Researcher: The target is ribosome-binding factor A from Treponema pallidum.

Target sequence: MKQVSQLRVRKLGEHIRAEIAQLIMLGKIKDPRVSPFLSVNWVDVSGGMVCARVYVSSFMGKYKTKQGVQGLESAAGFIRSVLAKKLRLRQCPRLSFVYDESVRDGFSLSRKIDRLESGGVQTEHA

Starting minibinder sequence: SKRELLKRLKIAYRINAKNAAELFPNPEKYGITEEHRREMIAHLEGLARAMKEVAREIAEEDAQ

Modelled complex:
């Protein structure tokens, strides 16, 4: 059952996603592990707006993406201060950065089906 | 659920494609090598295949 309060929380999540994505792309985060190759796919904000979980992926594979996650975690204080100012938040949610497992889950399903075209330019079905 | 997975894969694809559209024309600005381009393309192709496969499984379940 979805309520108006859930819409407000989802809207905040999208605002947080967009701002963090902008900071990354503009190079505003001064950690060498954070590069424009990192994608912020979505942000889940807790119902009380206390915590926000930020889902991160990239083409660089799990290891390098997790290094990027660590870099974002180390910059979390800076990121929170920017969010609080730009979004005019009295209390900015605490940020937790995680590797986006949904991409891995989707790829795992494809491998389980044992498709012959697992890496080719031909993205057609088997 | 597979519907939630498909939703998240579509979002991931859209965002990664948007990022690629900024990165590909600006290799010097972002320090992009040819290997990076190949990996980015392969990643997008993998996402597209995963979306098609999950969508196919949902359609099969709906046909029951």
């Amino acid at each position: 059952m979805k309520q108006v309060s859930q819409l407000r929380v989802r809207k905040l999540g999208e605002h947080i996603r967009a701002e963090i994505a902008q900071l990354i792309m503009l190079g505003k985060i001064k950690d060498p592990r954070v590069s424009p190759f990192l994608s912020v796919n979505w942000v889940d904000v807790s119902g009380g707006m206390v915590c926000a979980r930020v889902y991160v992926s990239s083409f660089m594979g799990k290891y390098k993406t997790k290094q990027g996650v660590q870099g974002l975690e180390s910059a979390a204080g800076f990121i929170r201060s920017v969010l609080a100012k730009k979004l005019r938040l009295r209390q900015c949610p605490r940020l937790s950065f995680v590797y986006d497992e949904s991409v891995r889950d989707g790829f795992s399903l494809s491998r389980k089906i044992d498709r012959l075209e697992s890496g080719g330019v031909q993205t057609e079905h088997a | 659920s597979k519907r939630e997975l498909l939703k998240r894969l579509k979002i991931a694809y859209r965002i990664n494609a948007k990022n690629a559209a900024e990165l590909f024309p600006n290799p010097e600005k972002y320090g992009i090598t040819e290997e990076h381009r190949r990996e980015m393309i392969a990643h997008l192709e993998g996402l597209a295949r995963a979306m098609k496969e999950v969508a196919r499984e949902i359609a099969e379940e709906d046909a029951q």

Modeller: All structures and effects of sequence changes here are inferred from computed predictions, not measured.

Researcher: What consequence does R8Q in the binder have for binding?

Modeller: Predicted binding becomes far weaker. Binder R8, in helix 1, rests against target W42 and S102, and with glutamine the binder cannot be placed reliably. Arginine's long, flat-ended cation may suit the tryptophan ring in a way a shorter, neutral amide cannot. The start remains the running best.

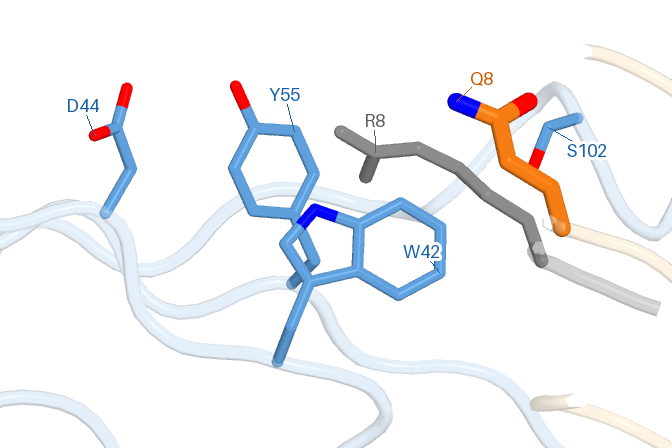
R8Q near target W42 and S102, with the old side chain gray, the new one orange and target residues blue. These views use one predicted model apiece and draw its polar contacts as dashes; the text goes by what most predictions agree on, which may be fewer bonds.

Researcher: Can I order H43S without worrying about losing binding?

Modeller: No, binding is predicted to drop sharply. Binder H43, in helix 2, lies against target S58, F59 and F107. Serine yields no dependable complex, perhaps because it is too small to fill the space by those two aromatic rings.

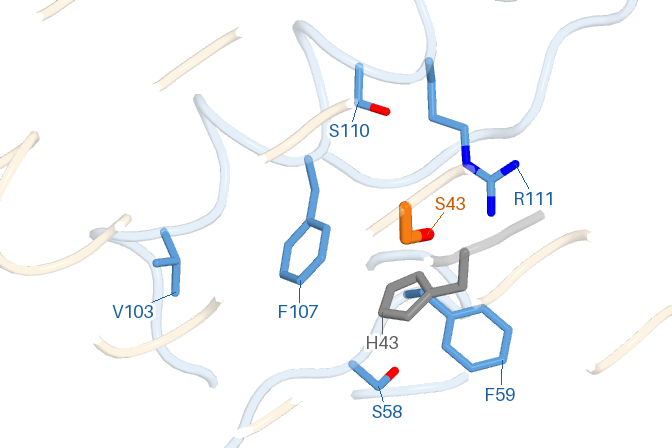
H43S beside target S58, F59, V103 and F107.

Researcher: Does L23T+H36M+H43Y weaken or strengthen the association?

Modeller: It weakens it in the prediction. Binder position 23 trades target P36 and F37 for M25, while M36 keeps histidine's contacts with target F37 and F59. Binder Y43 retains the old neighbours and adds target V103 and a hydrogen bond to S57. However, binder N19 loses its hydrogen bond to target S39, and both N19 and E22 leave target M25. Those losses may outweigh the gains, but no single replacement can be blamed.

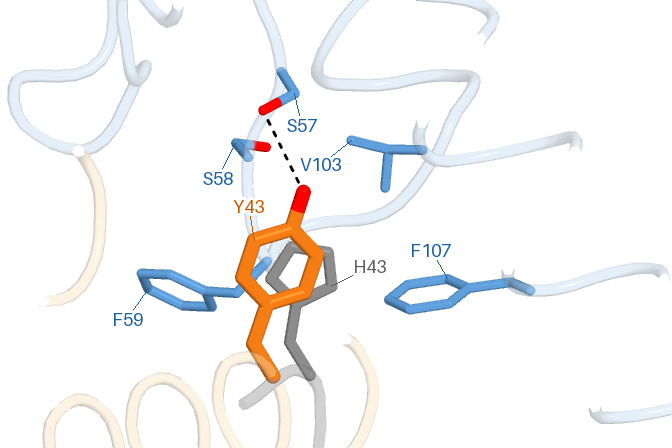
H43Y among target S57, S58, F59, V103 and F107.

Researcher: If we make E53W, do we lose affinity?

Modeller: No, predicted affinity is about the same. Binder E53 touches target I113, and the larger tryptophan also reaches L109 and E117. Binder R49 and R56 gain salt bridges to target D114 and E117, but other contacts go, including binder N19's hydrogen bond to target S39. The changes may cancel, and the start stays the running best.

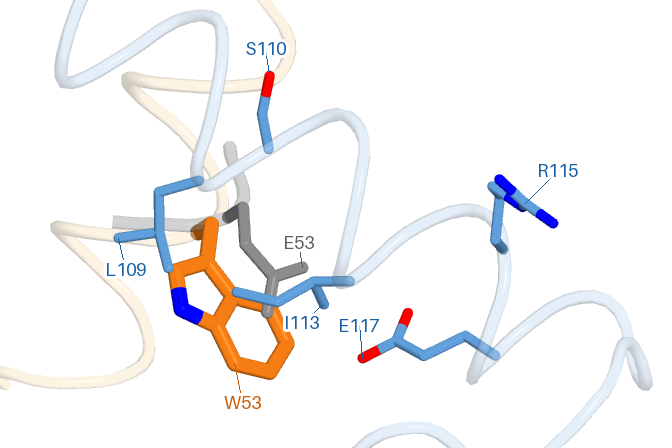
E53W alongside target L109, I113 and E117.

Researcher: How does M40Q affect how well the binder recognises the target?

Modeller: Predicted recognition improves greatly, and M40Q is carried forward as the running best. Both side chains touch target F59 from helix 2, so the local contact does not explain the gain. Elsewhere, binder N16 gains a hydrogen bond to target S57, and binder L23 and F24 reach target M25 and F59 respectively, although binder N19 leaves M25. The binder may be settling differently.

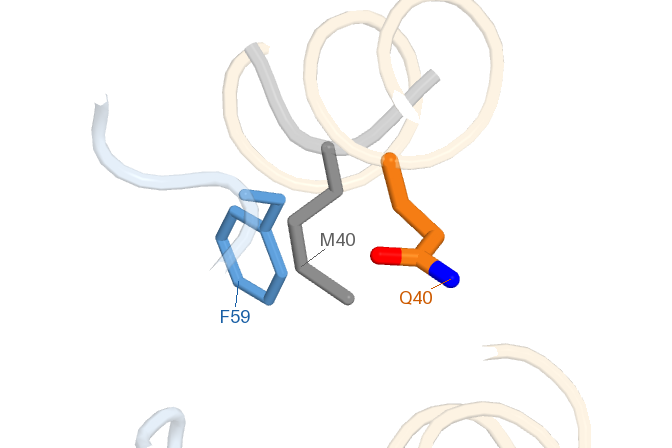
M40Q next to target F59.

Researcher: Could adding K18R weaken the interaction?

Modeller: Unlikely; it is predicted to stay similar. Binder K18 has no consistent partner, and arginine brings its positive charge near target R17, which offers no complementary charge. Small gains and losses elsewhere may balance, and lysine stays.

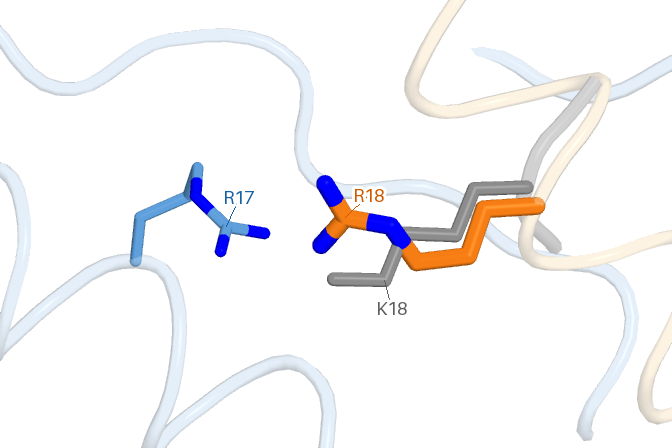
K18R near target R17.

Researcher: What does H43V do to binding?

Modeller: Computed binding becomes much weaker. In the running best, binder H43 meets target S58 and F59, whereas valine gives no trustworthy arrangement of the pair. Taken with serine, this suggests that a short side chain is inadequate here, whether polar or hydrophobic.

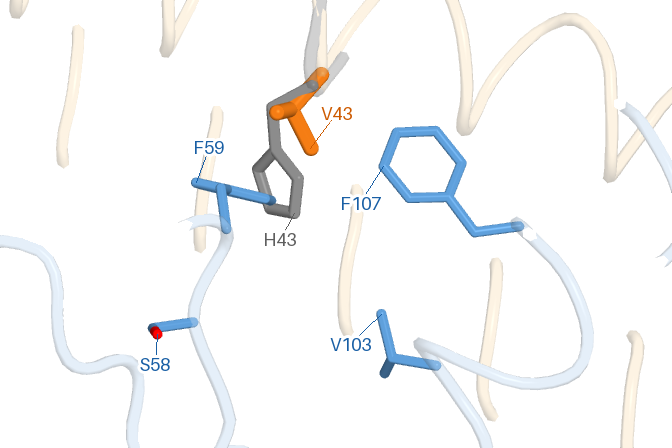
H43V beside target S58, F59, V103 and F107.

Researcher: Can I order A12Q and expect to keep binding?

Modeller: No, a large drop is predicted. Binder A12, in helix 1, only grazes target N41 and D100, yet glutamine leaves the binder's placement uncertain. Alanine probably allows a close approach that a longer side chain obstructs, so sparse contacts need not mean spare room.

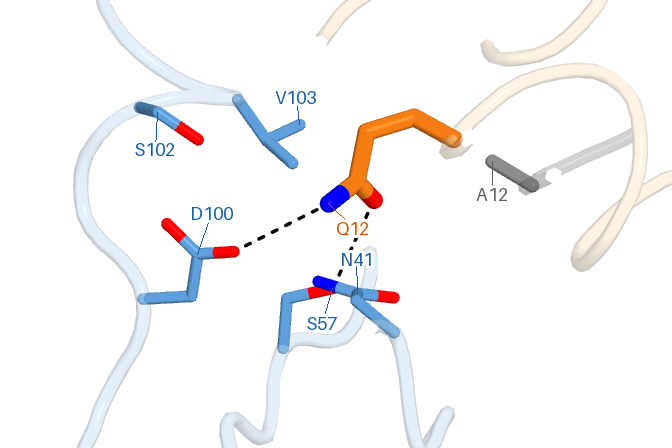
A12Q near target N41, S57, D100 and S102.

Researcher: Does I15Y+H36T+A50I weaken or strengthen the association?

Modeller: It greatly weakens the modelled association. Beforehand, binder I15 touches target R17 and N41, binder H36 meets target F37 and F59, and binder A50 sits against target G106. The variant has no reliable bound structure. Crowding at 15 or 50 and loss of the ring at 36 are all plausible, but this round cannot separate them.

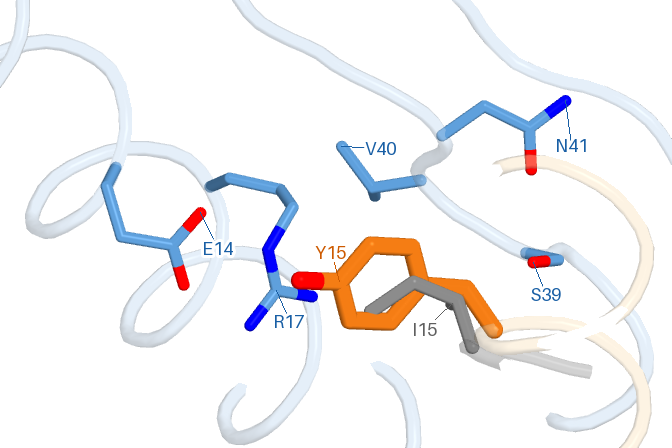
I15Y near target R17, S39 and N41.

Researcher: If we make A50W alone, do we lose affinity?

Modeller: Yes, predicted affinity falls steeply, and no convincing complex emerges. Binder A50 faces G106 in a target helix. Glycine has no side chain and lets helices approach closely, so alanine probably fits where tryptophan would force them apart.

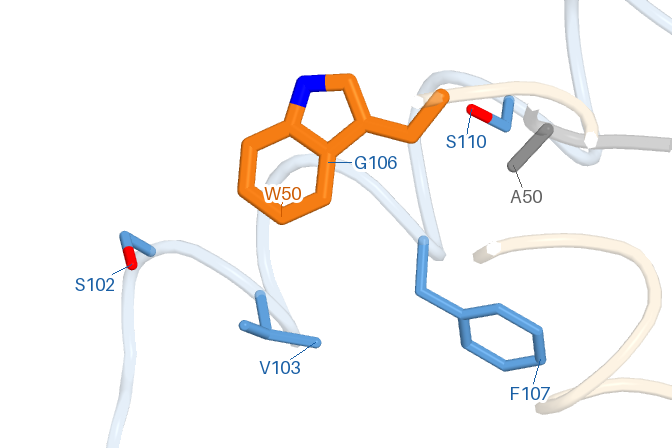
A50W opposite target G106, F107 and S110.

Researcher: Help me understand the effect of I15A+I32F+E53R on recognition.

Modeller: Predicted recognition improves, and all three join M40Q in the running best. Binder A15 gives up target R17, keeps N41 and hydrogen-bonds through its backbone to target S39. In the binder's loop, F32 reaches target F59 as well as F37, which isoleucine already touches. Binder E53 merely brushes target S110, whereas R53 lies against I113 and forms salt bridges with D114 and E117. Aromatic packing and charge pairing could both help, though their shares are unknown.

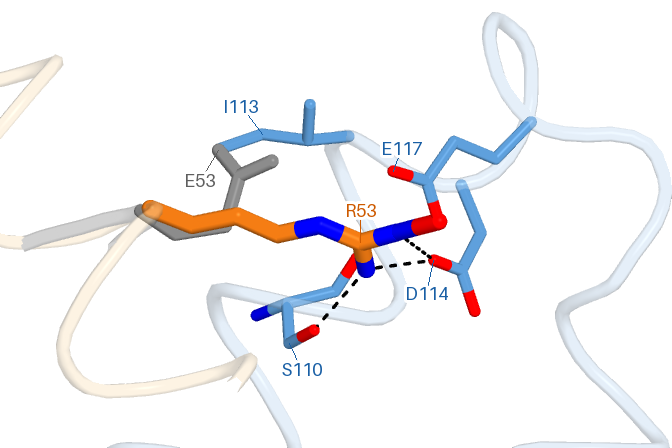
E53R alongside target S110, I113, D114 and E117.

Researcher: Could E39A weaken the interaction?

Modeller: Unlikely; the computed interaction stays similar. Binder position 39 touches target F59 with either residue, suggesting that the carboxylate matters little. Binder R53 loses target I113 and E117, and binder H43 loses target F107, without evident cost. The running best keeps E39.

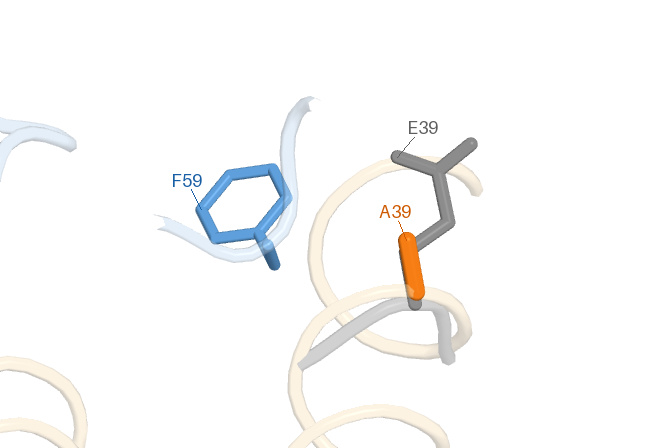
E39A next to target F59.

Researcher: What consequence does going back with Q40M have?

Modeller: Essentially none; predicted binding is unchanged. Both residues touch target F59, while binder N19 shifts its hydrogen bond from the backbone of target P36 to that of L38. Glutamine's large earlier advantage therefore seems to depend on the surrounding sequence, and the contacts do not show why. Q40 stays.

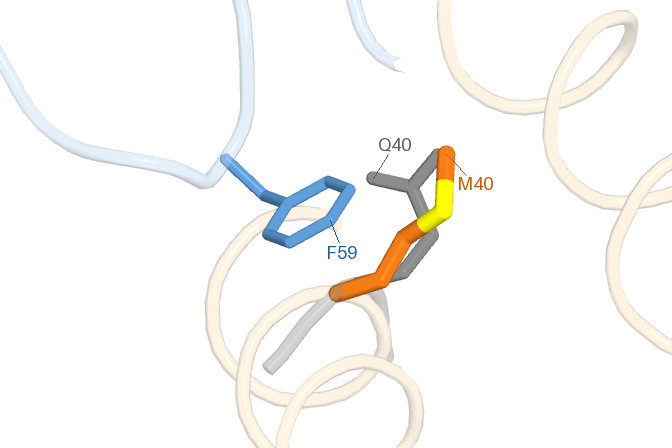
Q40M next to target F59.

Researcher: Can I order R49K+A50K+R53E without losing binding?

Modeller: No, binding is expected to drop. Binder position 49 loses its faint contact with target S110. Binder K50 hydrogen-bonds to the backbone of target R104 in place of alanine's fit against G106, and binder L5 and L9 also leave G106. Binder E53 loses arginine's contacts with target I113, D114 and E117. Crowding at 50 and an acid facing an acidic patch are both possible causes.

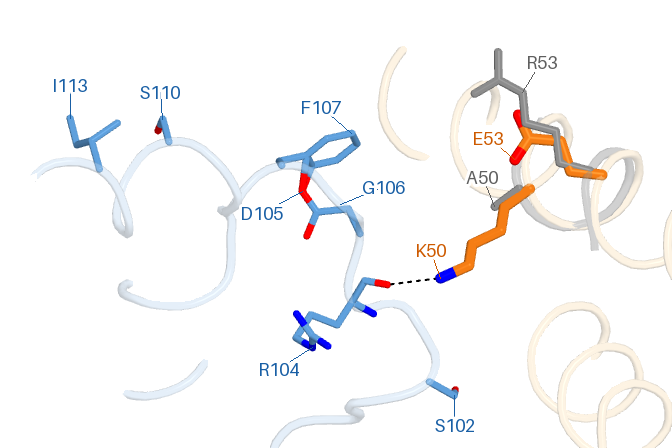
A50K+R53E near target R104, G106, S110 and I113.

Researcher: Does I41L weaken or strengthen the association?

Modeller: It does neither in the prediction. Neither residue at binder position 41 makes lasting contact with the target, so exchanging similar hydrophobic side chains plausibly matters little, despite some shifts elsewhere. The running best is unchanged.

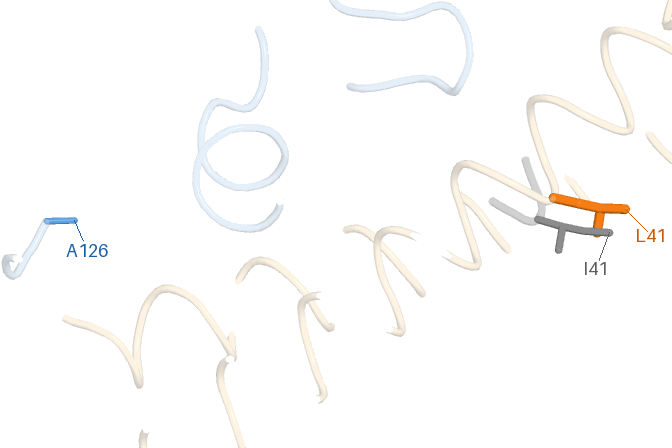
I41L shown with target A126.

Researcher: If we make H36L+Q40L+H43F, do we lose affinity?

Modeller: No, predicted affinity holds about level. Binder L36 still meets target F37 and F59, and binder L40 still touches F59. Binder F43 adds target V103 to histidine's S58, F59 and F107. The patch appears to tolerate this more hydrophobic set, though a neutral total can hide opposing effects. The set is not carried forward.

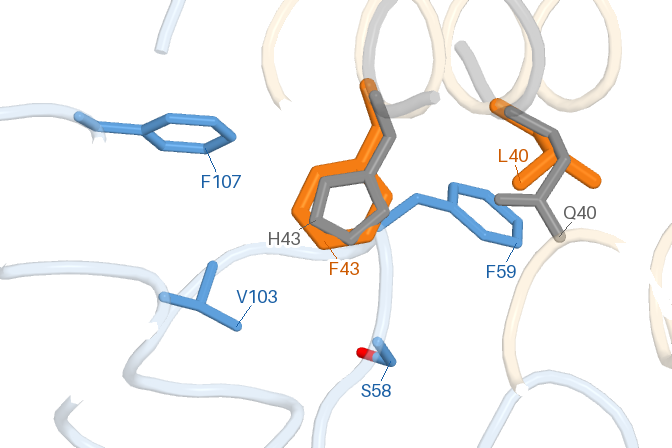
H43F+Q40L beside target S58, F59, V103 and F107.

Researcher: I wonder how H43F on its own affects recognition.

Modeller: Predicted recognition improves, and H43F enters the running best. Binder F43 keeps target S58, F59 and F107 and adds V103, while binder I11 gains target N41 and binder N19 gains a hydrogen bond to the backbone of target L38. A nonpolar ring probably suits this largely hydrophobic patch better than histidine. The two leucines in the previous round seem together to offset that benefit.

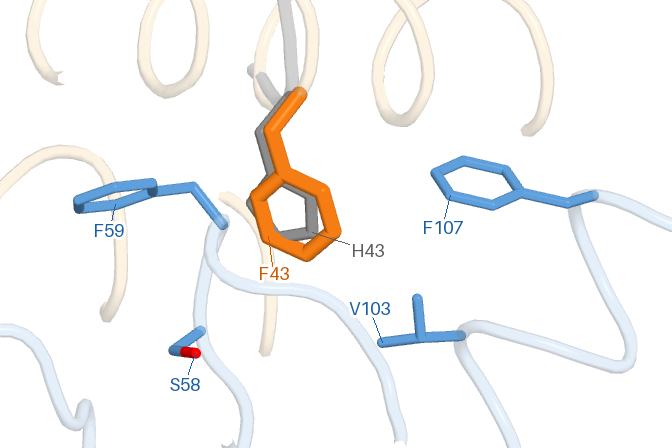
H43F among target S58, F59, V103 and F107.

Researcher: Could E22V+L23F+F32M weaken the interaction?

Modeller: Yes, though the predicted weakening is slight. Binder V22 keeps target M25, and binder M32 keeps target F37 and F59. Binder F23 extends from target F37 to M25 and P36, but binder Y30 loses P36 and binder N19 loses its packing against target S39. The larger ring may displace its neighbours, though this round does not isolate it. None of the three is kept.

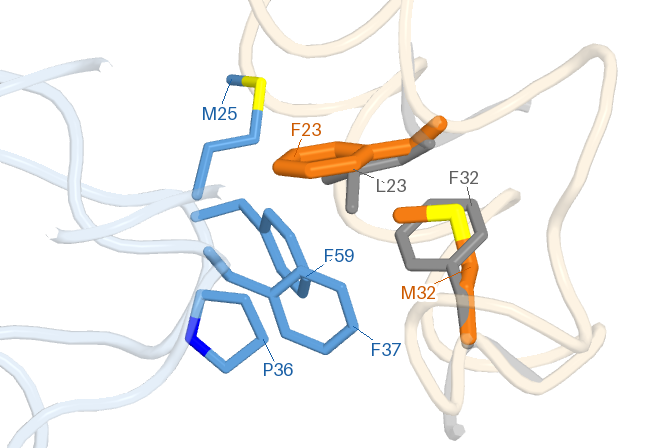
L23F+F32M near target M25, P36, F37 and F59.

Researcher: Which design comes out best overall?

Modeller: The one carrying I15A+I32F+M40Q+H43F+E53R, which is predicted to bind far better than the start.

Its sequence is: SKRELLKRLKIAYRANAKNAAELFPNPEKYGFTEEHRREQIAFLEGLARAMKRVAREIAEEDAQ

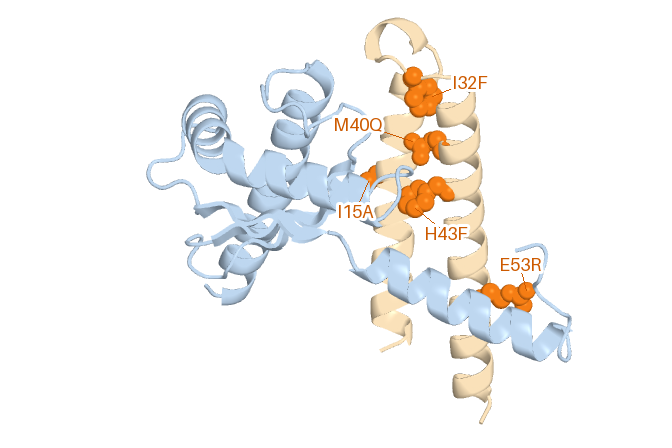
The whole final complex, with the target pale blue, the binder pale orange and the side chains of I15A+I32F+M40Q+H43F+E53R as orange spheres.

Researcher: What does this target want from a binder?

Modeller: The predictions favor covering its hydrophobic patches. Binder position 43 does best with phenylalanine against target F59, V103 and F107, with binder L47 alongside. Binder F32 and H36 cover target F37 and F59. Glutamine at binder position 40 helps greatly in one setting, while methionine does as well in another.

Along helix 1, the favored design keeps R8 against target W42, and the amides N16 and N19 hydrogen-bonded around target S39. On helix 2, it offers R53 to the acidic target pair D114 and E117, although the gain belongs jointly to A15, F32 and R53.

The predictions also favor small side chains where the chains appear to approach closely: alanine at binder position 12, and at 50 opposite target G106. They argue against adding bulk at those two sites, putting a short side chain at 43, or trading R8 for glutamine.